# Mutations at the interface between an antibody Fv and RelE

The target was the mRNA-degrading endonuclease RelE, the toxin of the Streptomyces RelBE toxin-antitoxin system.

Target sequence: MSRYRIQYAGEAEKVRNQMPTAFRARFDAAMASTLGNDPYGHGSRPAVPGQEPTRRHATVAGAIVRYYVGGSPSLVVTAVKIIHG

Starting Fv: VH: EVQLLESGGGVVQPGGSLRLSCAASGFTFSNSYDNWVRQAPGRGLEWVSAISQIFGSIYYADSVKGRFTISRDNSKNTLYLQMNSLRAEDTAVYYCAKRVFPLSGIGGDIIFDYWGQGTLVTVSS VL: DIVMTQSPLSLPVTPGEPASISCRSSQSDPWGDGDEPLDWYLQKPGQSPQLLIYLASNRASGVPDRFSGSGSGTDFTLKISRVEAEDVGVYYCMQTLEEPRTFGQGTRLEIK

A model of the two together, with the target as the first chain:
């Protein structure tokens, strides 16, 4: 299953909770199958070039996700923004 | 290739109505945030209205609220702007602008921004 | 509404020289930690606007690397490391923090 736990904080949590039900299911599955297994892959890039490599953004299911990667021992992806407009 | 084609502009008297269309072609299924942006002759850009594909949320600039209605027909891949109670200050080139979010970030680009060539609306007596 | 203020409004530049355009917003993004909600556009003479930079610092597809965006909070900057003749036009910043989205007044870049 996914190597990293996915959690949502702040504005990302609000945006995810407002997603239409069918889209949210697709979004959750895509998050788990992409960033949940390799949060540095799937077109991921540092959110600010030349700065912290664990502060990232990537496109998931047609939205930009801004997130942090927590390494061992926690292995967590924390989404903080979901940009869809 | 992706193309946006606006139509429906023209000359109309104050208080009149026009409906603008923006037909999109060359897209695959993906999220978009669809906008109307206008530019009065010799002036800067003014955002007018937007509709979110995922949420269906609709937004308007205060200057057009209650007079303009944005809508989308997914079967025709077409964005509309119904303009009622037109005023002289609505005279502008109207652009449709589509911000497209790819389904995947593979390939490096995480958004694309497409603009049509614009359609002129002139409100004069 | 968020007010976006650009400076300078007119920018004559010799080809090969750097150029810098400032944009200040009346509000800041409370999350202020990358992917700031500000875009830059160029409208070349006789053309539709085109996206240059999104989320403050990300170059759009096909935009040369001589263009860069930076800034956070309320202060944002577009830089052109070496201006070319094809860069002539009007540059606009636009905030994407909230609706209604708002543009700056524009900066006209001209070759002198």
């Amino acid at each position: 299953m996914s190597r990293y736990r996915i959690q949502y904080a702040g504005e990302a949590e609000k945006v995810r909770n407002q997603m239409p039900t069918a889209f949210r299911a697709r979004f959750d599955a895509a998050m788990a199958s992409t960033l949940g297994n390799d949060p540095y892959g799937h077109g991921s890039r540092p959110a600010v070039p030349g700065q912290e490599p664990t502060r990232r953004h990537a496109t998931v299911a047609g939205a930009i996700v801004r997130y942090y990667v927590g390494g061992s021992p926690s292995l967590v992806v924390t989404a903080v923004k979901i940009i869809h407009g | 290739e992706v193309q946006l084609l606006e139509s429906g502009g023209g000359v109309v008297q104050p208080g009149g109505s026009l409906r603008l269309s923006c037909a999109a072609s060359g897209f695959t299924f993906s999220n978009s945030y669809d906008n109307w942006v206008r530019q009065a002759p010799g002036r800067g850009l003014e955002w007018v209205s937007a509709i979110s594909q995922i949420f269906g949320s609709i937004y308007y600039a205060d200057s057009v609220k209650g007079r303009f209605t944005i809508s989308r027909d997914n079967s025709k891949n077409t964005l509309y702007l119904q303009m009622n109670s037109l005023r002289a200050e609505d005279t502008a080139v109207y652009y449709c602008a589509k911000r497209v979010f790819p389904l995947s970030g593979i390939g490096g680009d995480i958004i694309f921004d497409y603009w049509g060539q614009g359609t002129l609306v002139t409100v004069s007596s | 509404d968020i007010v976006m203020t650009q400076s300078p409004l007119s920018l004559p530049v010799t080809p090969g020289e750097p150029a810098s355009i400032s944009c200040r917003s009346s509000q800041s993004d409370p999350w202020g930690d990358g992917d700031e909600p500000l875009d830059w556009y160029l409208q070349k003479p006789g053309q539709s606007p085109q996206l240059l930079i999104y989320l403050a610092s990300n170059r759009a597809s096909g935009v040369p690397d001589r263009f860069s965006g930076s800034g956070s909070g309320t202060d944002f900057t577009l830089k052109i490391s070496r201006v070319e003749a094809e860069d002539v036009g009007v540059y606009y910043c636009m905030q994407t923090l909230e609706e209604p989205r708002t543009f700056g007044q524009g900066t006209r870049l001209e070759i002198k």

Binder residues are labelled heavy or light and numbered sequentially along each chain; unlabelled residues belong to RelE. In the starting model, the heavy chain covered a largely nonpolar surface around M19, P20, F23 and I64, together with the terminal H84 and G85. Aspartates in light CDR1 faced the basic R55, R66 and K81. All structures and outcomes here came from computation, not measurement. Each mutant was compared with the baseline, the best design up to that point.

## Heavy F to G at position 55

Heavy F55 lay against Q18, M19, P20 and H84. With glycine in its place, predicted binding was far weaker than for the baseline. No reliable pose emerged, plausibly because glycine left this nonpolar patch uncovered.

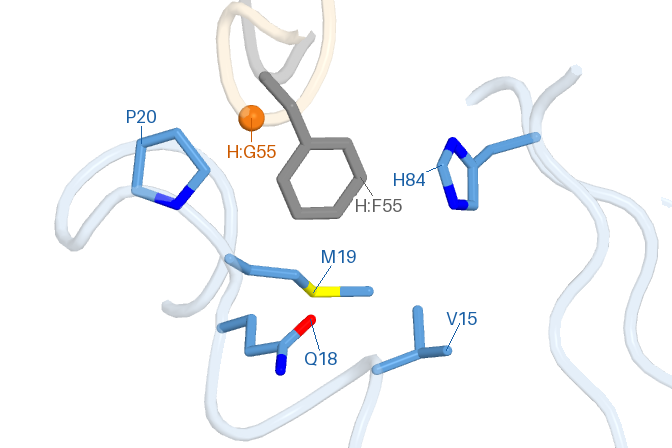
Heavy F to G at position 55, overlaid on the baseline pose near M19, P20 and H84, with the old side chain gray, the new residue orange and the target blue. Only one of the repeated predictions is pictured each time, with dashes for its possible hydrogen bonds; the text counts only contacts that most of the models share.

## Light S to W at position 57 and R to L at position 101

Light S57 grazed A47, and light R101 hydrogen-bonded to the G85 backbone. The two mutations were expected to weaken the complex. Light W57 reached V48, but light L101 had no stable contact and light D35 stopped packing against R66. Losing the hydrogen bond may have outweighed the new packing.

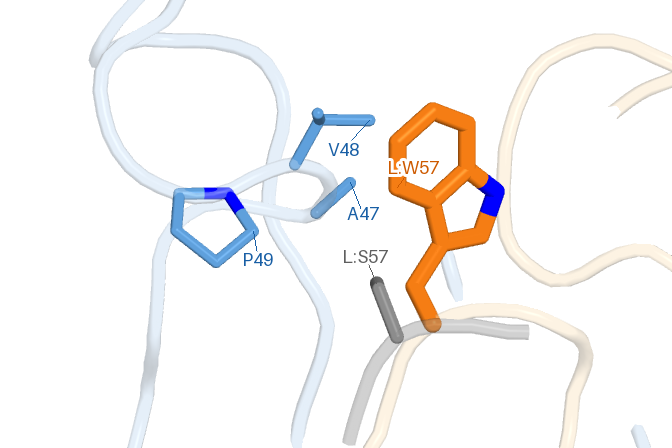
Light S to W at position 57, beside A47, V48 and P49.

## Light D to E at position 35 and Y to T at position 54

Light D35 hydrogen-bonded to H57 and K81 and lay against R66, while framework residue light Y54 brushed R45. The prediction for this pair was a large loss in affinity. Without a dependable pose, neither mutation could be singled out.

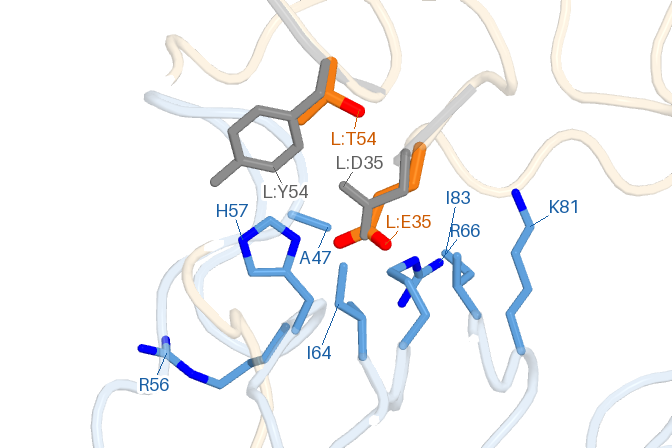
Light D to E at position 35 and Y to T at position 54, overlaid on the baseline pose near H57, R66 and K81.

## Heavy P to E at position 102 and light W to D at position 31

Heavy P102 skimmed T59 and G62, and light W31 rested on E11 and K81. With both mutations applied, predicted binding was enhanced, and this mutant became the baseline.

Heavy E102 had no persistent contact, and light D31 only grazed G10. The pose shifted, however: heavy Y33 and heavy S52 engaged H84, and heavy I54 reached G62, while heavy N31 lost G62 and heavy F55 lost Q18. The gain may have reflected this reseating, or acidic residues suiting a basic target, but neither mutation was tested alone.

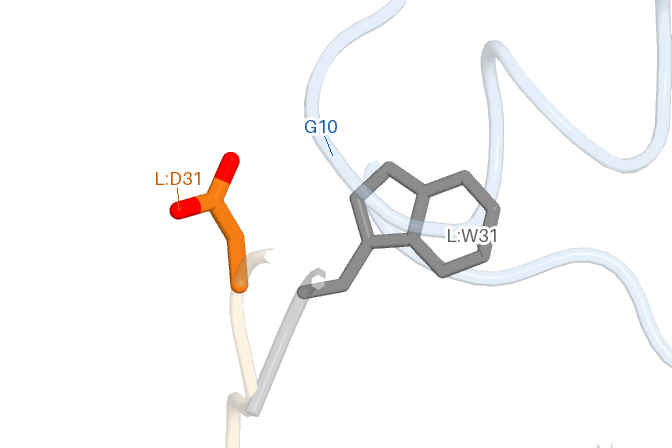
Light W to D at position 31 near G10, with the old binder overlaid on the new pose.

## Heavy I to W at position 54 and S to A at position 57

Heavy I54 nestled among F23, G62, A63 and H84, and heavy S57 brushed P20. Under these mutations, the modelled interface became far weaker. No credible pose was found; the indole may have been too bulky for the space isoleucine filled.

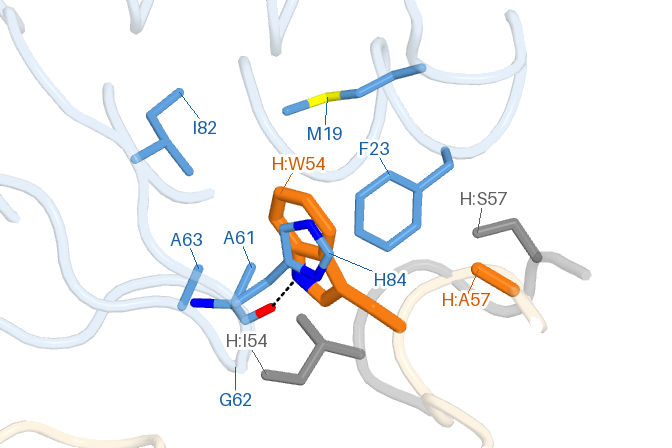
Heavy I to W at position 54 and S to A at position 57, with F23, G62, A63 and H84.

## Light D to E at position 31

Light D31 made only glancing contact with G10. Lengthening it to glutamate was predicted to impair binding. Light E31 packed against G10 and hydrogen-bonded to its backbone, and heavy N31 regained G62, so the contacts did not explain the loss.

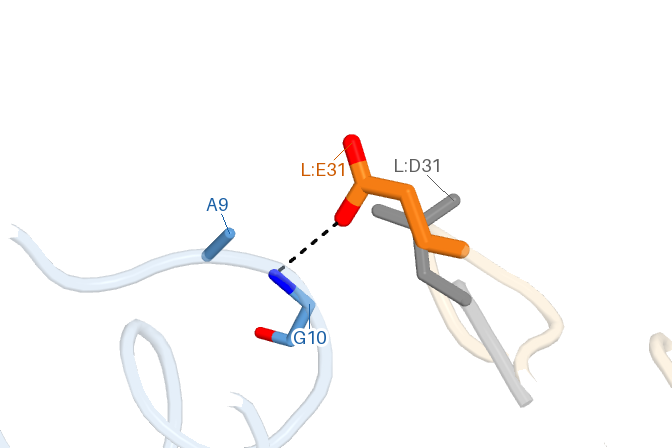
Light D to E at position 31, beside A9 and G10.

## Light L to W at position 97

Light L97 lay at the fringe of E11 and K14. With tryptophan in place, computed binding was far weaker. The new ring found no lasting partner, and the pose moved. Light CDR1 gained some packing, but heavy I54 lost A63, heavy F55 lost P20 and light D35 lost its hydrogen bond to K81, suggesting that the bulk unsettled distant contacts.

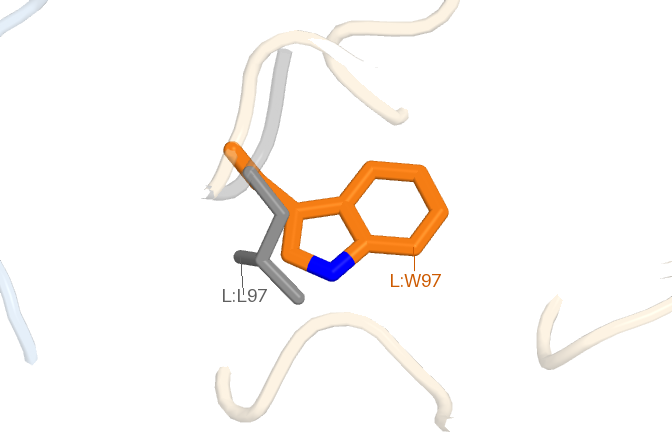
Light L to W at position 97, with the old binder overlaid on the new pose and no target residue near enough to draw.

## Heavy F to V at position 101 and light E to D at position 98

Heavy F101 covered I83, H84 and G85, and light E98 formed a salt bridge with K14. Shortening both was expected to weaken the complex. In a shifted pose, heavy V101 met T59 and I64 instead, and the salt bridge disappeared. Either change could have been responsible.

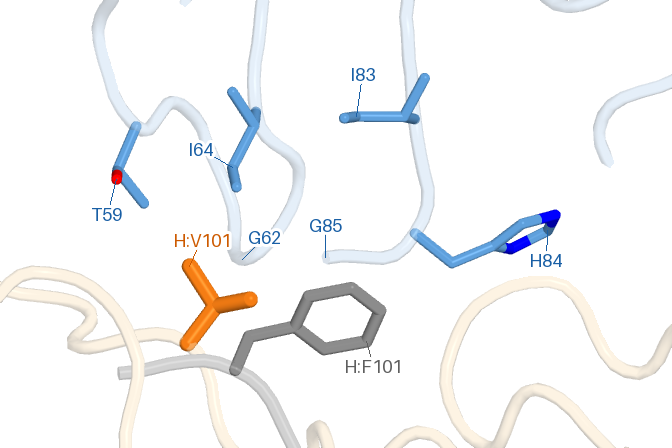
Heavy F to V at position 101, among T59, I64, I83 and H84.

## Heavy S to M at position 57

Heavy S57 only just reached P20. Methionine brought a large predicted loss in affinity. The complex had no trustworthy pose, perhaps because this edge lacked room for a long side chain.

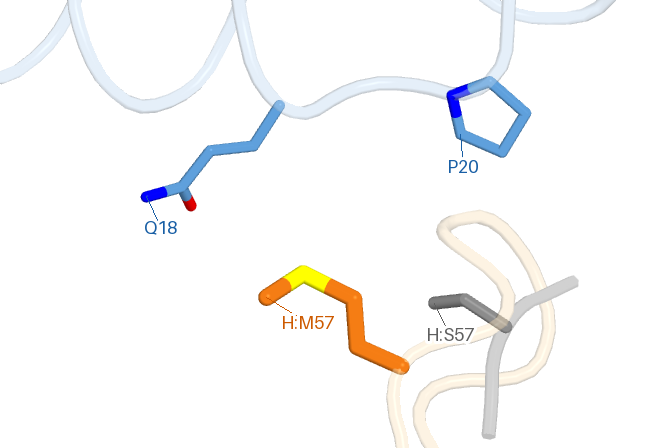
Heavy S to M at position 57, near Q18 and P20.

## Heavy I to F at position 54

Heavy I54 contacted F23, G62, A63 and H84. With phenylalanine substituted, modelled binding was sharply reduced. As with the tryptophan-containing mutant, no pose was convincing, suggesting that this site suited a branched aliphatic group better than a ring.

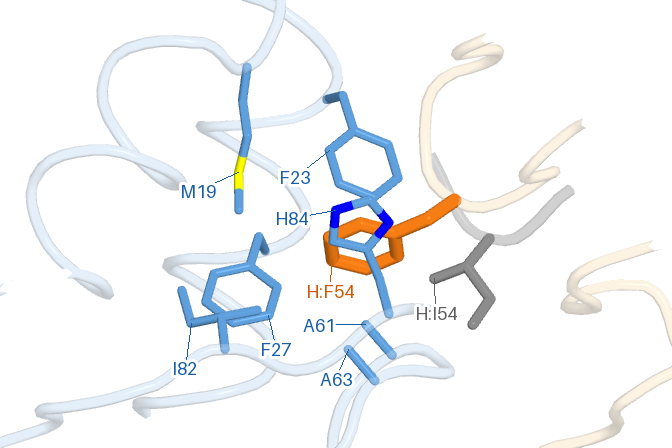
Heavy I to F at position 54, among F23, A63 and H84.

## Heavy S to D at position 104 and light D to W at position 31

Heavy S104 grazed R45, as light D31 did G10. Under this pair, the interface was predicted to become far weaker. No reliable pose resulted, despite the possibility of pairing an acid with R45. The restored tryptophan may have fitted the shifted pose poorly, although its effect was not isolated.

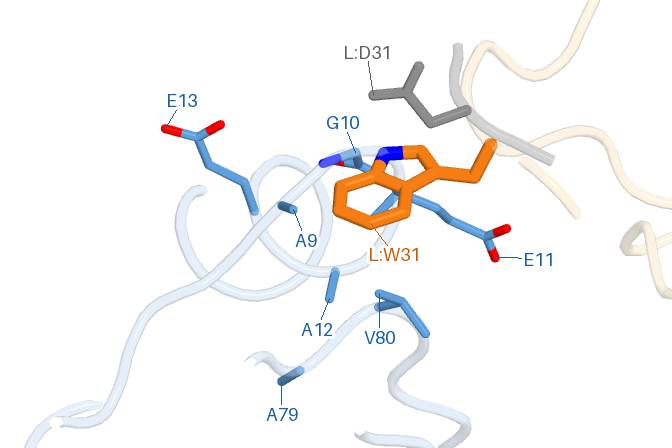
Light D to W at position 31, overlaid on the baseline pose near G10, E11 and V80.

## Heavy Y to N at position 33

Heavy Y33 lay against H84 and G85. Asparagine was predicted to impair binding severely. The pose became uncertain, plausibly because a small amide could not replace the ring's broad packing surface.

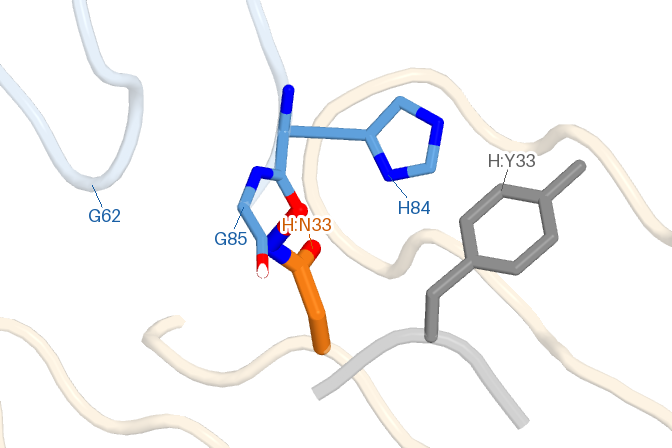
Heavy Y to N at position 33, near G62, H84 and G85.

## Light G to W at position 34 and D to E at position 35

Light G34 had no stable contact, whereas light D35 formed a salt bridge with R66 and a backbone hydrogen bond to K81. With both mutations in place, predicted binding was far weaker. In a different pose, light W34 met A47, R55 and R66, while light E35 paired with R45 and contacted A47 and P49. These contacts apparently did not compensate for losing the original arrangement.

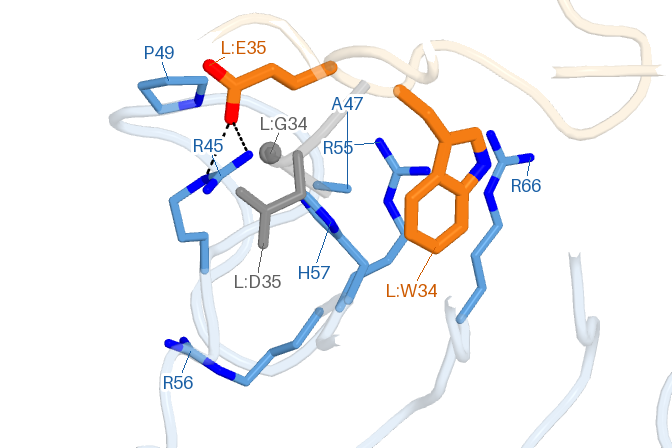
Light G to W at position 34 and D to E at position 35 near R45, R55 and R66, with the old binder overlaid on the new pose.

## Heavy F to L at position 101

Heavy F101 rested on I83, H84 and G85. Leucine was expected to strengthen the complex, and this mutant became the baseline. Heavy L101 kept I83 and H84 and exchanged G85 for I64. Leucine probably spanned the two target isoleucines better than either the flat ring or the shorter valine.

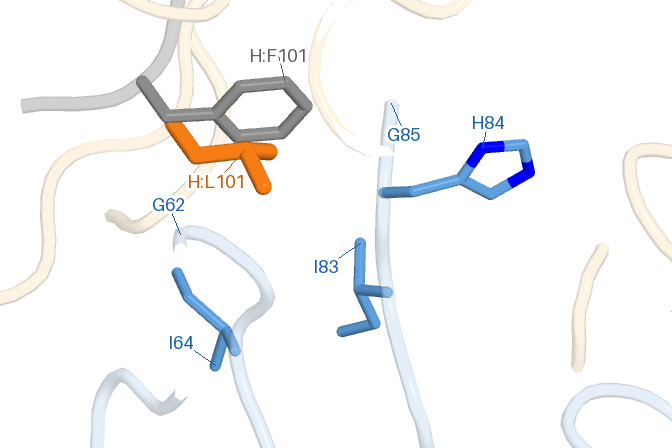
Heavy F to L at position 101, among I64, I83 and H84.

## Light E to D at position 98

Light E98 paired with K14. Aspartate made no real difference to predicted affinity, and the baseline was retained. The salt bridge survived, suggesting that either acid could serve. This also pointed to valine as the likelier cause of the earlier paired loss, although the baseline had since changed.

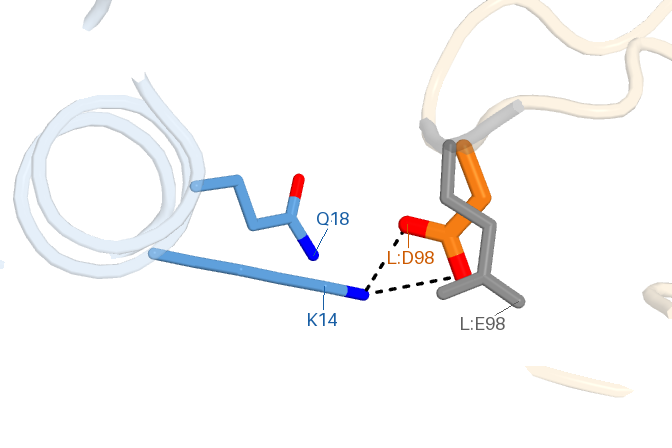
Light E to D at position 98, beside K14 and Q18.

## Heavy F to V at position 55 and R to L at position 99

Heavy F55 now contacted V15, M19, P20, F23 and H84, and heavy R99 lay against G85. With both mutations applied, computed binding was greatly reduced. No dependable pose remained. Loss of the ring was a plausible cause, as with glycine, but removing the arginine may also have mattered.

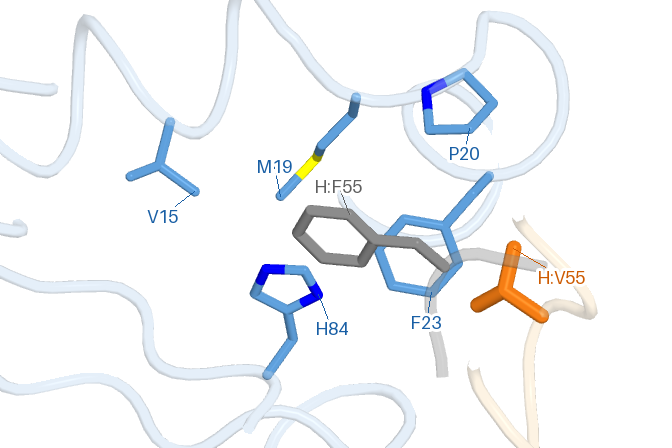
Heavy F to V at position 55, overlaid on the baseline pose near V15, M19, P20 and F23.

## Light D to Y at position 31 and R to I at position 101

Light D31 now packed against G10, and light R101 hydrogen-bonded to the G85 backbone. Under these mutations, the modelled interface became far weaker. The pose was unresolved; the added ring and isoleucine's lack of a side-chain hydrogen-bond donor could each have contributed.

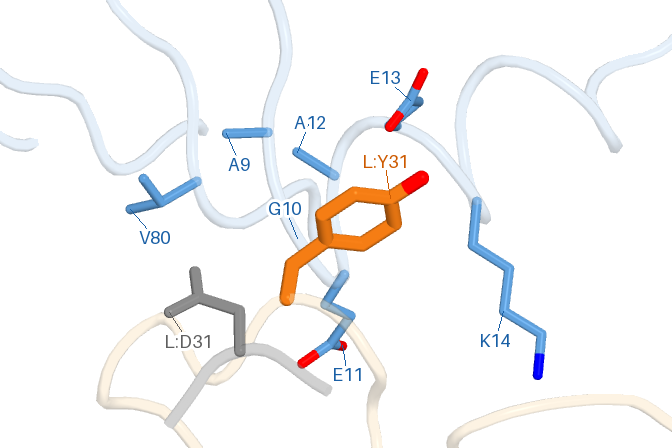
Light D to Y at position 31, overlaid on the baseline pose near G10, E11 and K14.

## The final design and what RelE favored

The best design carried heavy F to L at position 101, heavy P to E at position 102 and light W to D at position 31. Its predicted binding was far better than that of the starting Fv.

Final Fv: VH: EVQLLESGGGVVQPGGSLRLSCAASGFTFSNSYDNWVRQAPGRGLEWVSAISQIFGSIYYADSVKGRFTISRDNSKNTLYLQMNSLRAEDTAVYYCAKRVLELSGIGGDIIFDYWGQGTLVTVSS VL: DIVMTQSPLSLPVTPGEPASISCRSSQSDPDGDGDEPLDWYLQKPGQSPQLLIYLASNRASGVPDRFSGSGSGTDFTLKISRVEAEDVGVYYCMQTLEEPRTFGQGTRLEIK

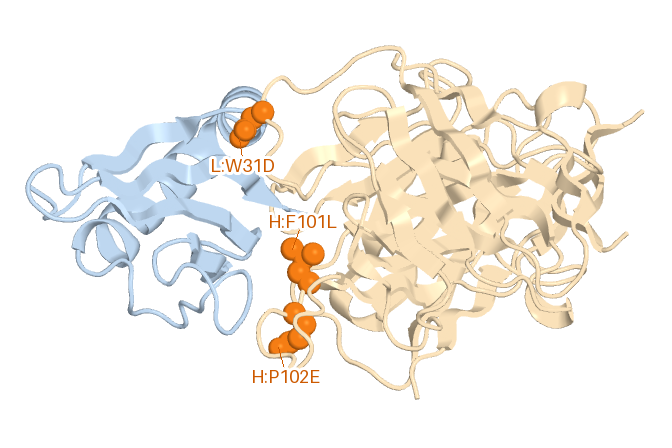
The final complex, with RelE pale blue, the Fv pale orange and the mutated side chains as orange spheres.

The predictions favored closely fitted nonpolar packing from the heavy chain: phenylalanine at 55 over M19 and P20, isoleucine at 54 beside F23, tyrosine at 33 against H84 and G85, and leucine at 101 between I64 and I83. From the light chain they favored polar partners: aspartates at 33 and 35 facing R55, R66 and K81, either acid at 98 for K14, and a short aspartate at 31. Light R101, bonded to G85, also seemed worth keeping, although it and light D35 were changed only in pairs, and light D33 was never varied.

The predictions argued against shrinking the rings at heavy 33 and 55, placing a ring at heavy 54, or adding bulk at heavy 57, at light 97 or within light CDR1. Extra contacts alone did not ensure a better predicted complex.